The starting design is a 91-residue minibinder modelled against TsaE, the ATPase subunit of the tRNA threonylcarbamoyltransferase complex, from Dyadobacter. Its long first helix lies across the target, while a later loop runs beside an exposed strand. All structures and outcomes here are computed predictions, and none has been measured.

Target: MNEISAIFRFKELSELDSISTELLRIGKDVPVWLFNGNMGAGKTTLIKSICKQLGIKSLVQSPTFALVNEYLSESRQIIYHFDFYRIRHETEALDMGVEEYFDSGNHCFVEWPEKIQSLWPSHYLNLTLNLGDEGERILEVTEIGKHQED

Starting design: MSEEERRREIFRRVRRLARPFIIRMLELIQEDDNHKERGREVLEEMRDYLRENGFEVDFLPEMEAGLEQGVIPANFHFMRLASRGASPRPR

Predicted complex (target, then binder):
């Protein structure tokens, strides 16, 4: 059964650097990361922080008219950044080949993953970012599908 | 082959053909010596190469500006090609 891999509570953006470093350790062998949370929860800000730790010099921003942006890390890893907010049907993701990206072995940071729920891989990191009662952010991290089939 | 599977095969072919150019643009951005002219040249080379292989590609001015600022929305290019109902010409 999947279990929560980590919980982070934070109030200041300055805390994201260390959180992002730990996320990269937790998800080192998990290509697809699904970022859940309402608009304004800080998903894109968190992705920017993770990309900063990877030494990415590209402008990191949510795709607006494209479904995916692509980055190259300092260690020459390919990173894909998806935002499915604007799609109307999952077929749009299929048509751009989302399954090939998810199967590439490269990190895929996915905003608004519920828009393509039927296309989720079997193994992924589930990140849920919520606003807490006292203005803090709460990030819950769960690795899904770590168990192997037999 | 269904119409959807044919469309996906077109996307795969275009992405594969474009891949070396996308990698070059990413390298230019990452090297701190990114030059707007060099990135634009790679984009035009990609367009010419795709055209030679039977694929017409329209780039929006916003995408060229994004490339020069370090944003690579490569799949937007391919999605525009596909959303225009591109029928592959015989190769």

One end of helix 1 offers arginines to the target's acidic D95, E100 and E70, and the other rests on target L72. The loop makes backbone hydrogen bonds with target L59 and E70. Below, edited residues are always the binder's, and the partners they touch are the target's. The starting design is the current lead.

Problem. In the loop, I72 pairs its backbone with target E70, while N75 touches V68, M96 and Y101. What do I72V and N75D do?

Solution. The variant scores above the start and becomes the current lead. V72 keeps the pairing, and D75 trades Y101 for hydrogen bonds to the backbone of target L67 and V68. These may anchor the loop, though neither edit is tested alone.

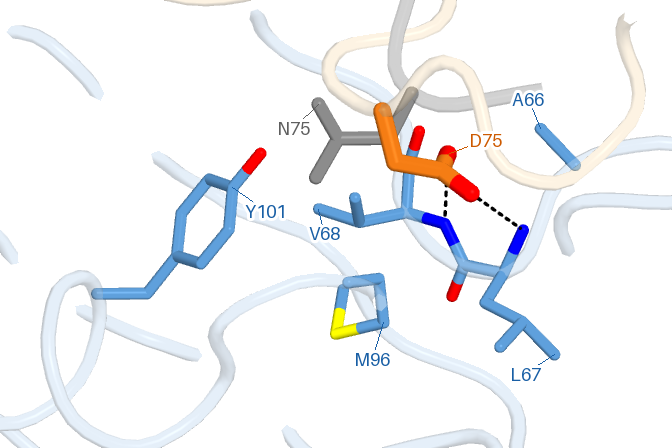
N75D beside target A66, L67, V68, M96 and Y101, with the old side chain gray, the new one orange and the target blue. In every panel, a dashed line is a polar contact in that particular model; the text follows the consensus of the predictions, so the two can differ.

Problem. Q30 in helix 1 hydrogen-bonds to the backbone of target G55 and K57, and loop residue V71 rests on L59 and Q61. How do Q30V and V71I fare?

Solution. They score below the current lead. I71 keeps its partners, but V30 only touches target L72. Valine has no polar tip, so the lost hydrogen bonds are the likelier cost.

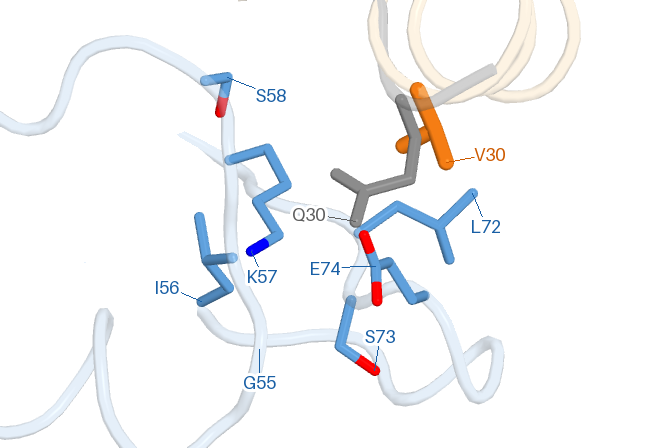
Q30V with target G55, K57 and L72.

Problem. E27 in helix 1 forms a salt bridge with target R76, and F78 in helix 4 lies against F65 and A66. What follows from E27R and F78S?

Solution. The variant scores far below the current lead. S78 has no lasting contact, and R27 puts a positive charge beside target R76. Repulsion there may explain why the binder's nearby Q30 loses its hydrogen bonds.

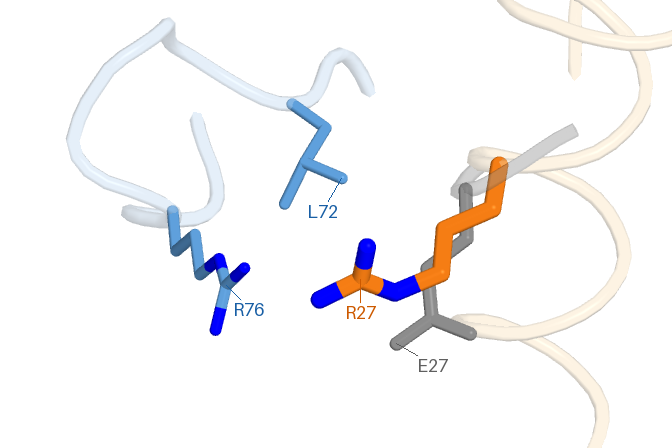
E27R with target L72 and R76.

Problem. On helix 1, R7 pairs with target D95, and L26 sits against E70, Y71 and L72. Do R7K and L26F help?

Solution. No, they score far below. K7 keeps the charge but loses the contact. F26 adds target S58, yet the binder's R19 lets go of E70 and Y80. Lysine's shorter reach or the ring's bulk could be responsible.

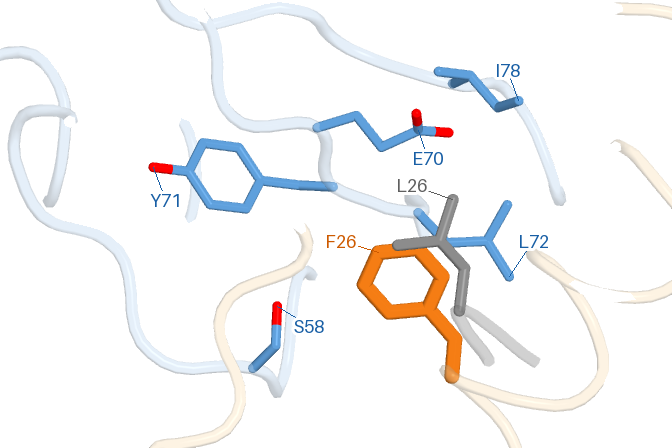
L26F with target S58, E70, Y71 and L72.

Problem. E31 in helix 1 pairs with target R76, Q69 in helix 3 grazes L59 and Q61, and V71 rests on both. What about E31D, Q69K and V71I?

Solution. Scoring above the current lead, this variant replaces it. D31 holds R76 while the binder's E27 releases it, K69 only grazes L59, and I71 keeps its partners. These contacts do not explain the gain.

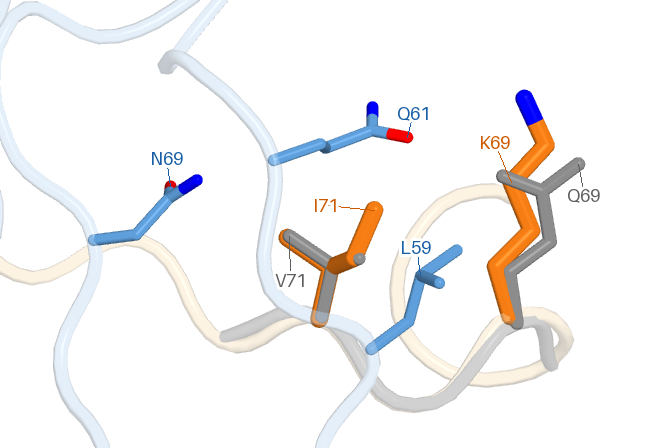
V71I and Q69K with target L59, Q61 and N69.

Problem. R7 pairs with target D95, which F11 brushes. In the loop, A74 hydrogen-bonds through its backbone to V68 and Y101. How do R7I, F11L and A74P compare?

Solution. They score far below the current lead. I7 and L11 make no lasting contact, and P74 loses both hydrogen bonds. Proline lacks a backbone NH, so it probably disrupts the strand pairing, which also fails at the binder's V72.

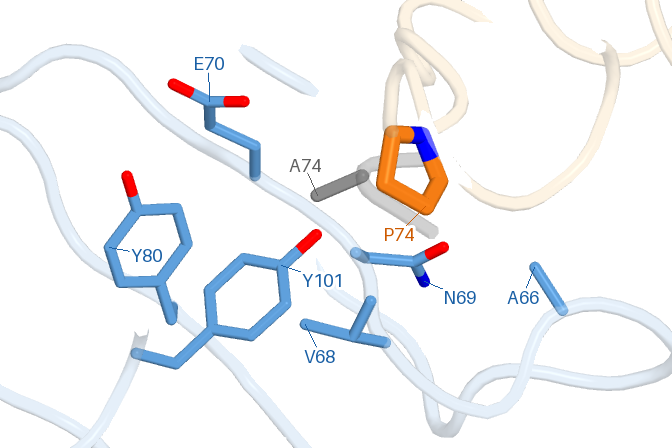
A74P with target V68, E70 and Y101.

Problem. Along helix 1, R8 forms a salt bridge with target D95, and R12 and R15 both do so with E100. What happens with R8T, R12E and R15F?

Solution. The variant scores far below, and the binder shifts position. None of the new residues holds the target. Removing three positive charges and adding a negative one likely spoils the match to this acidic patch.

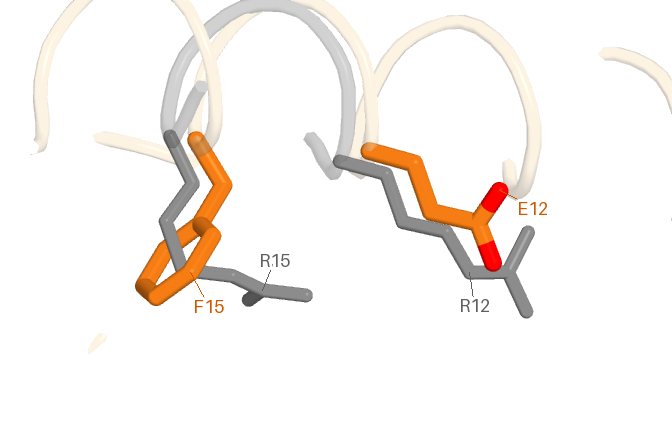
R15F and R12E, with the old binder laid onto the new pose and no target residue near enough to draw.

Problem. Q30 bonds to the backbone of target G55 and K57, and F78 touches F65 and A66. Where do Q30E and F78G land?

Solution. They score far below the current lead. G78 loses contact, and E30 merely leans on K57. Glutamate has glutamine's shape but cannot donate a hydrogen bond, which may be what this site needs.

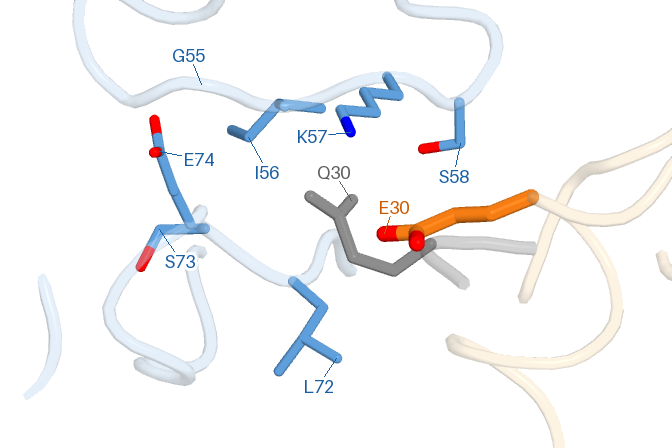
Q30E with target G55, K57 and L72.

Problem. F11 brushes target D95, E62 in helix 3 touches F65, and loop residue G70 pairs its backbone with L59. What do F11K, E62M and G70W bring?

Solution. The result scores below the current lead. The contacts persist, and W70 adds target S58, so they offer no clear reason. Replacing a flexible glycine might strain the loop.

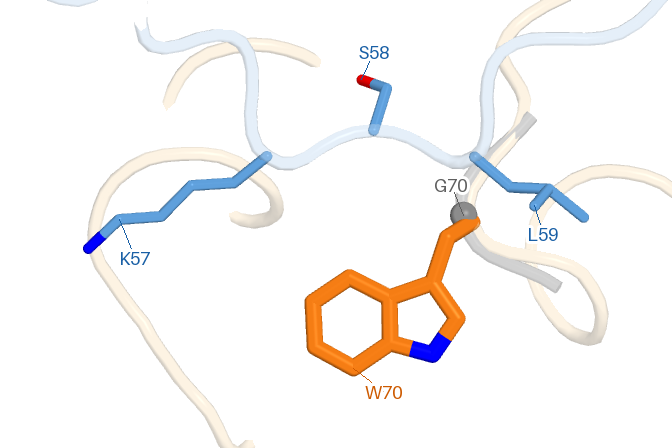
G70W with target K57, S58 and L59.

Problem. R12 pairs with target E100, and Q30 holds the backbone of G55 and K57. How do R12H and Q30E perform?

Solution. Together they score far below. H12 hydrogen-bonds to E100 without a salt bridge, and E30 only skims its neighbours. Both ends of helix 1 probably loosen.

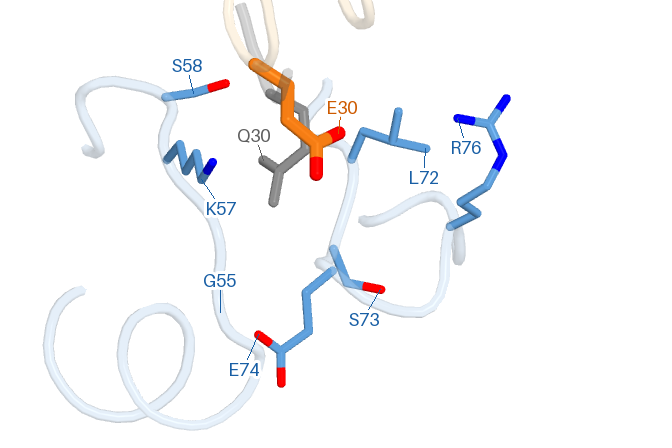
Q30E with target G55, K57, L72, S73 and E74.

Problem. R8 lies on target L94 and pairs with D95, which F11 brushes. What comes of R8S and F11L?

Solution. This variant scores below the current lead. Both new residues just graze D95. That changes little at position 11, so losing arginine's reach and charge is the likelier cause.

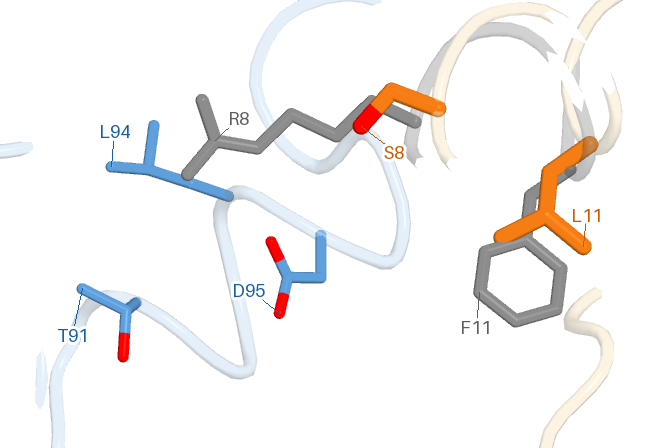
R8S and F11L with target T91, L94 and D95.

Problem. Besides its hydrogen bonds, Q30 touches target K57 and L72. What does Q30P do alone?

Solution. It scores far below the current lead. P30 retains only a touch on K57, and the binder's D31 loses R76. Proline cannot replace the amide's bonds and may also distort the helix.

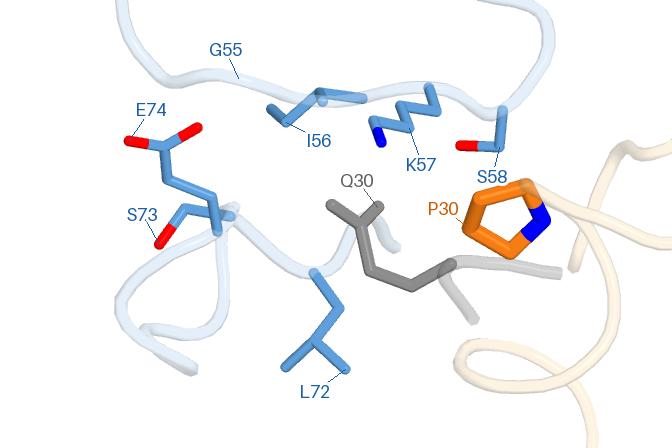
Q30P with target G55, K57 and L72.

Problem. V72 meets target E70 through its backbone. What is the effect of V72A?

Solution. The variant scores far below. A72 hardly reaches E70, and the binder's A74 loses its backbone bond to V68. Valine and isoleucine favor extended backbones, so branching here probably holds the loop in shape for pairing.

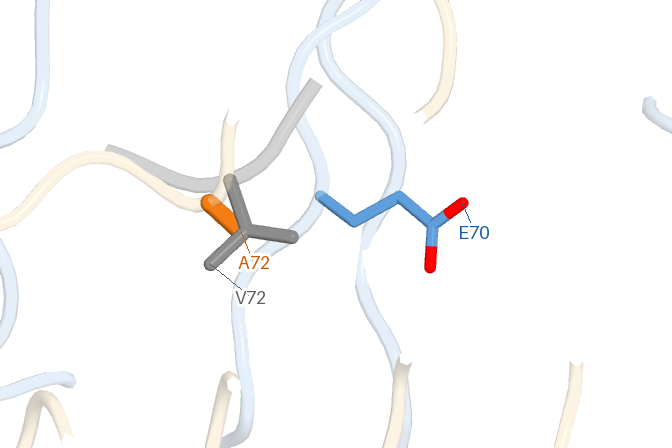
V72A with target E70.

Problem. R7 pairs with target D95, R19 in helix 1 with E70, and G70's backbone with L59. How do R7H, R19K and G70A fare?

Solution. They score far below the current lead. All three links disappear, with K19 resting on target I78 instead. Even conservative swaps seem unable to keep the geometry, though the blame cannot be divided.

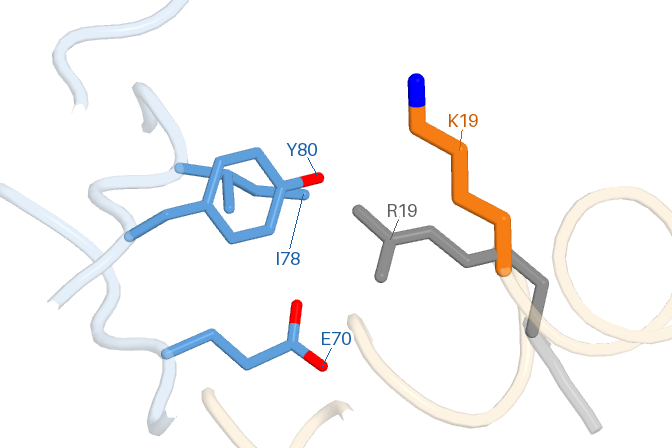
R19K with target E70, I78 and Y80.

Problem. A74 bonds to target V68 and Y101, D75 to the backbone of L67, and F78 touches F65 and A66. What about A74N, D75G and F78Q?

Solution. The variant scores about level with the current lead, which stays. N74 and G75 lose those hydrogen bonds, while Q78 gains one to the backbone of target F65. That might compensate, but the contacts leave the tie largely unexplained.

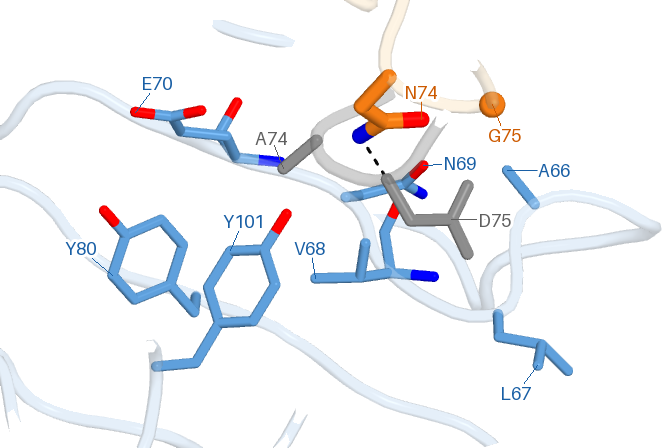
A74N and D75G with target A66, L67, V68 and Y101.

Problem. A74 sits among target V68, E70, Y80 and Y101, and H77 in helix 4 skims D95 and M96. What do A74S and H77Y change?

Solution. The pair scores above the current lead and is carried forward. S74 keeps the backbone bonds and adds hydrogen bonds to target E70 and Y101, as a small hydroxyl can in a tight space. Y77 rests against L67, E92, D95 and M96. Either could contribute.

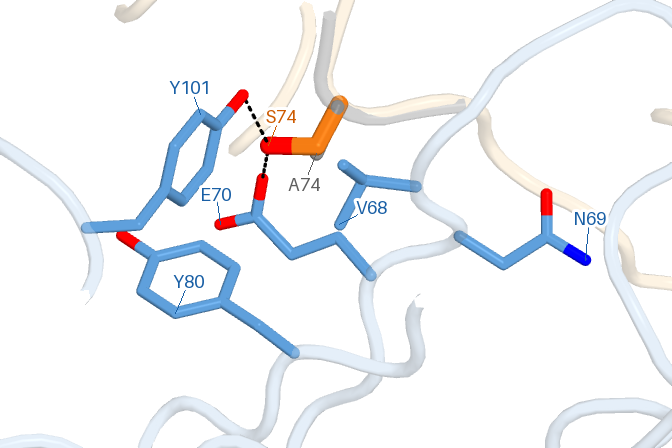
A74S with target V68, E70, Y80 and Y101.

Problem. F11 brushes target D95, S74 bonds to E70 and Y101, and F78 touches F65, A66 and L67. How do F11L, S74A and F78G compare?

Solution. They score below the current lead. L11 changes little, A74 lacks the hydroxyl's bonds, and G78 loses contact. The missing hydroxyl may matter, as may glycine's tendency to weaken helices.

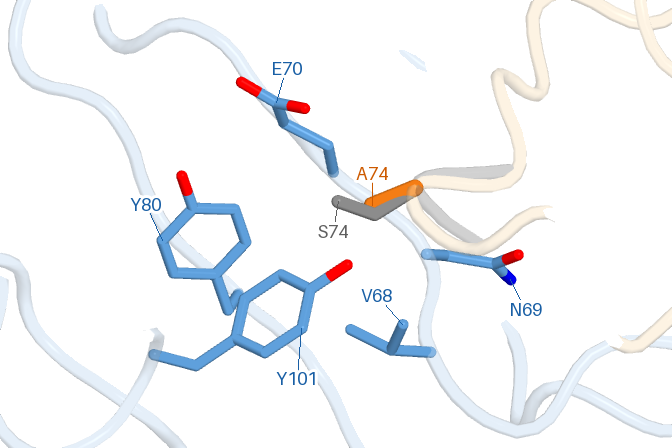
S74A with target V68, E70, Y80 and Y101.

Problem. F78 lies against target F65, A66 and L67. What does F78A do by itself?

Solution. It scores above the current lead and takes its place. A78 has no lasting contact, but the binder's F76 now meets target F65, and its M79 meets D95 and M96, while its R15 loses the E100 salt bridge. A small, helix-friendly residue may let helix 4 settle differently. Losing the ring therefore need not explain the earlier setbacks.

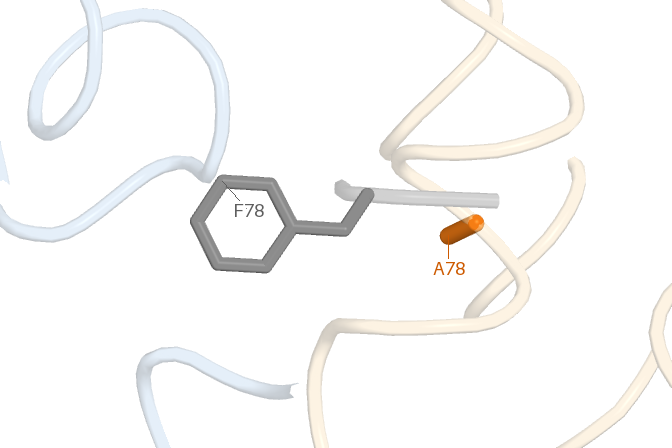
F78A, with the old binder laid onto the new pose and no target residue near enough to draw.

This variant is the best overall and scores far above the start, with a confidently predicted interface. It carries E31D, Q69K, V71I, I72V, A74S, N75D, H77Y and F78A.

Final design: MSEEERRREIFRRVRRLARPFIIRMLELIQDDDNHKERGREVLEEMRDYLRENGFEVDFLPEMEAGLEKGIVPSDFYAMRLASRGASPRPR

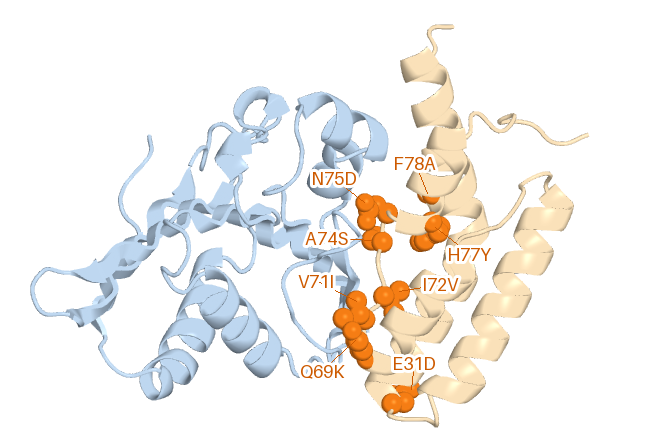
The final complex, with the target pale blue, the binder pale orange and side chains that differ from the start as orange spheres.

The predictions favor arginines at binder positions 7, 8, 12, 15 and 19, facing target D95, E100, Y101 and E70, although these were only changed alongside other edits. Further along helix 1, they favor leucine at 26 against target L72, glutamine at 30 for the backbone of G55 and K57, and an acid at 31 beside R76.

In the loop, the favored pattern is glycine at 70 and branched residues at 71 and 72, supporting backbone pairing with target L59 and E70. Serine at 74 reaches E70 and Y101, and aspartate at 75, though possibly dispensable, meets the backbone of L67 and V68. In helix 4, alanine is preferred to phenylalanine at 78, with the binder's F76 and M79 covering target F65 and M96.

The predictions argue against proline at 30 or 74, alanine at 72, a positive charge facing target R76, and stripping positive charge from the side facing the acidic patch.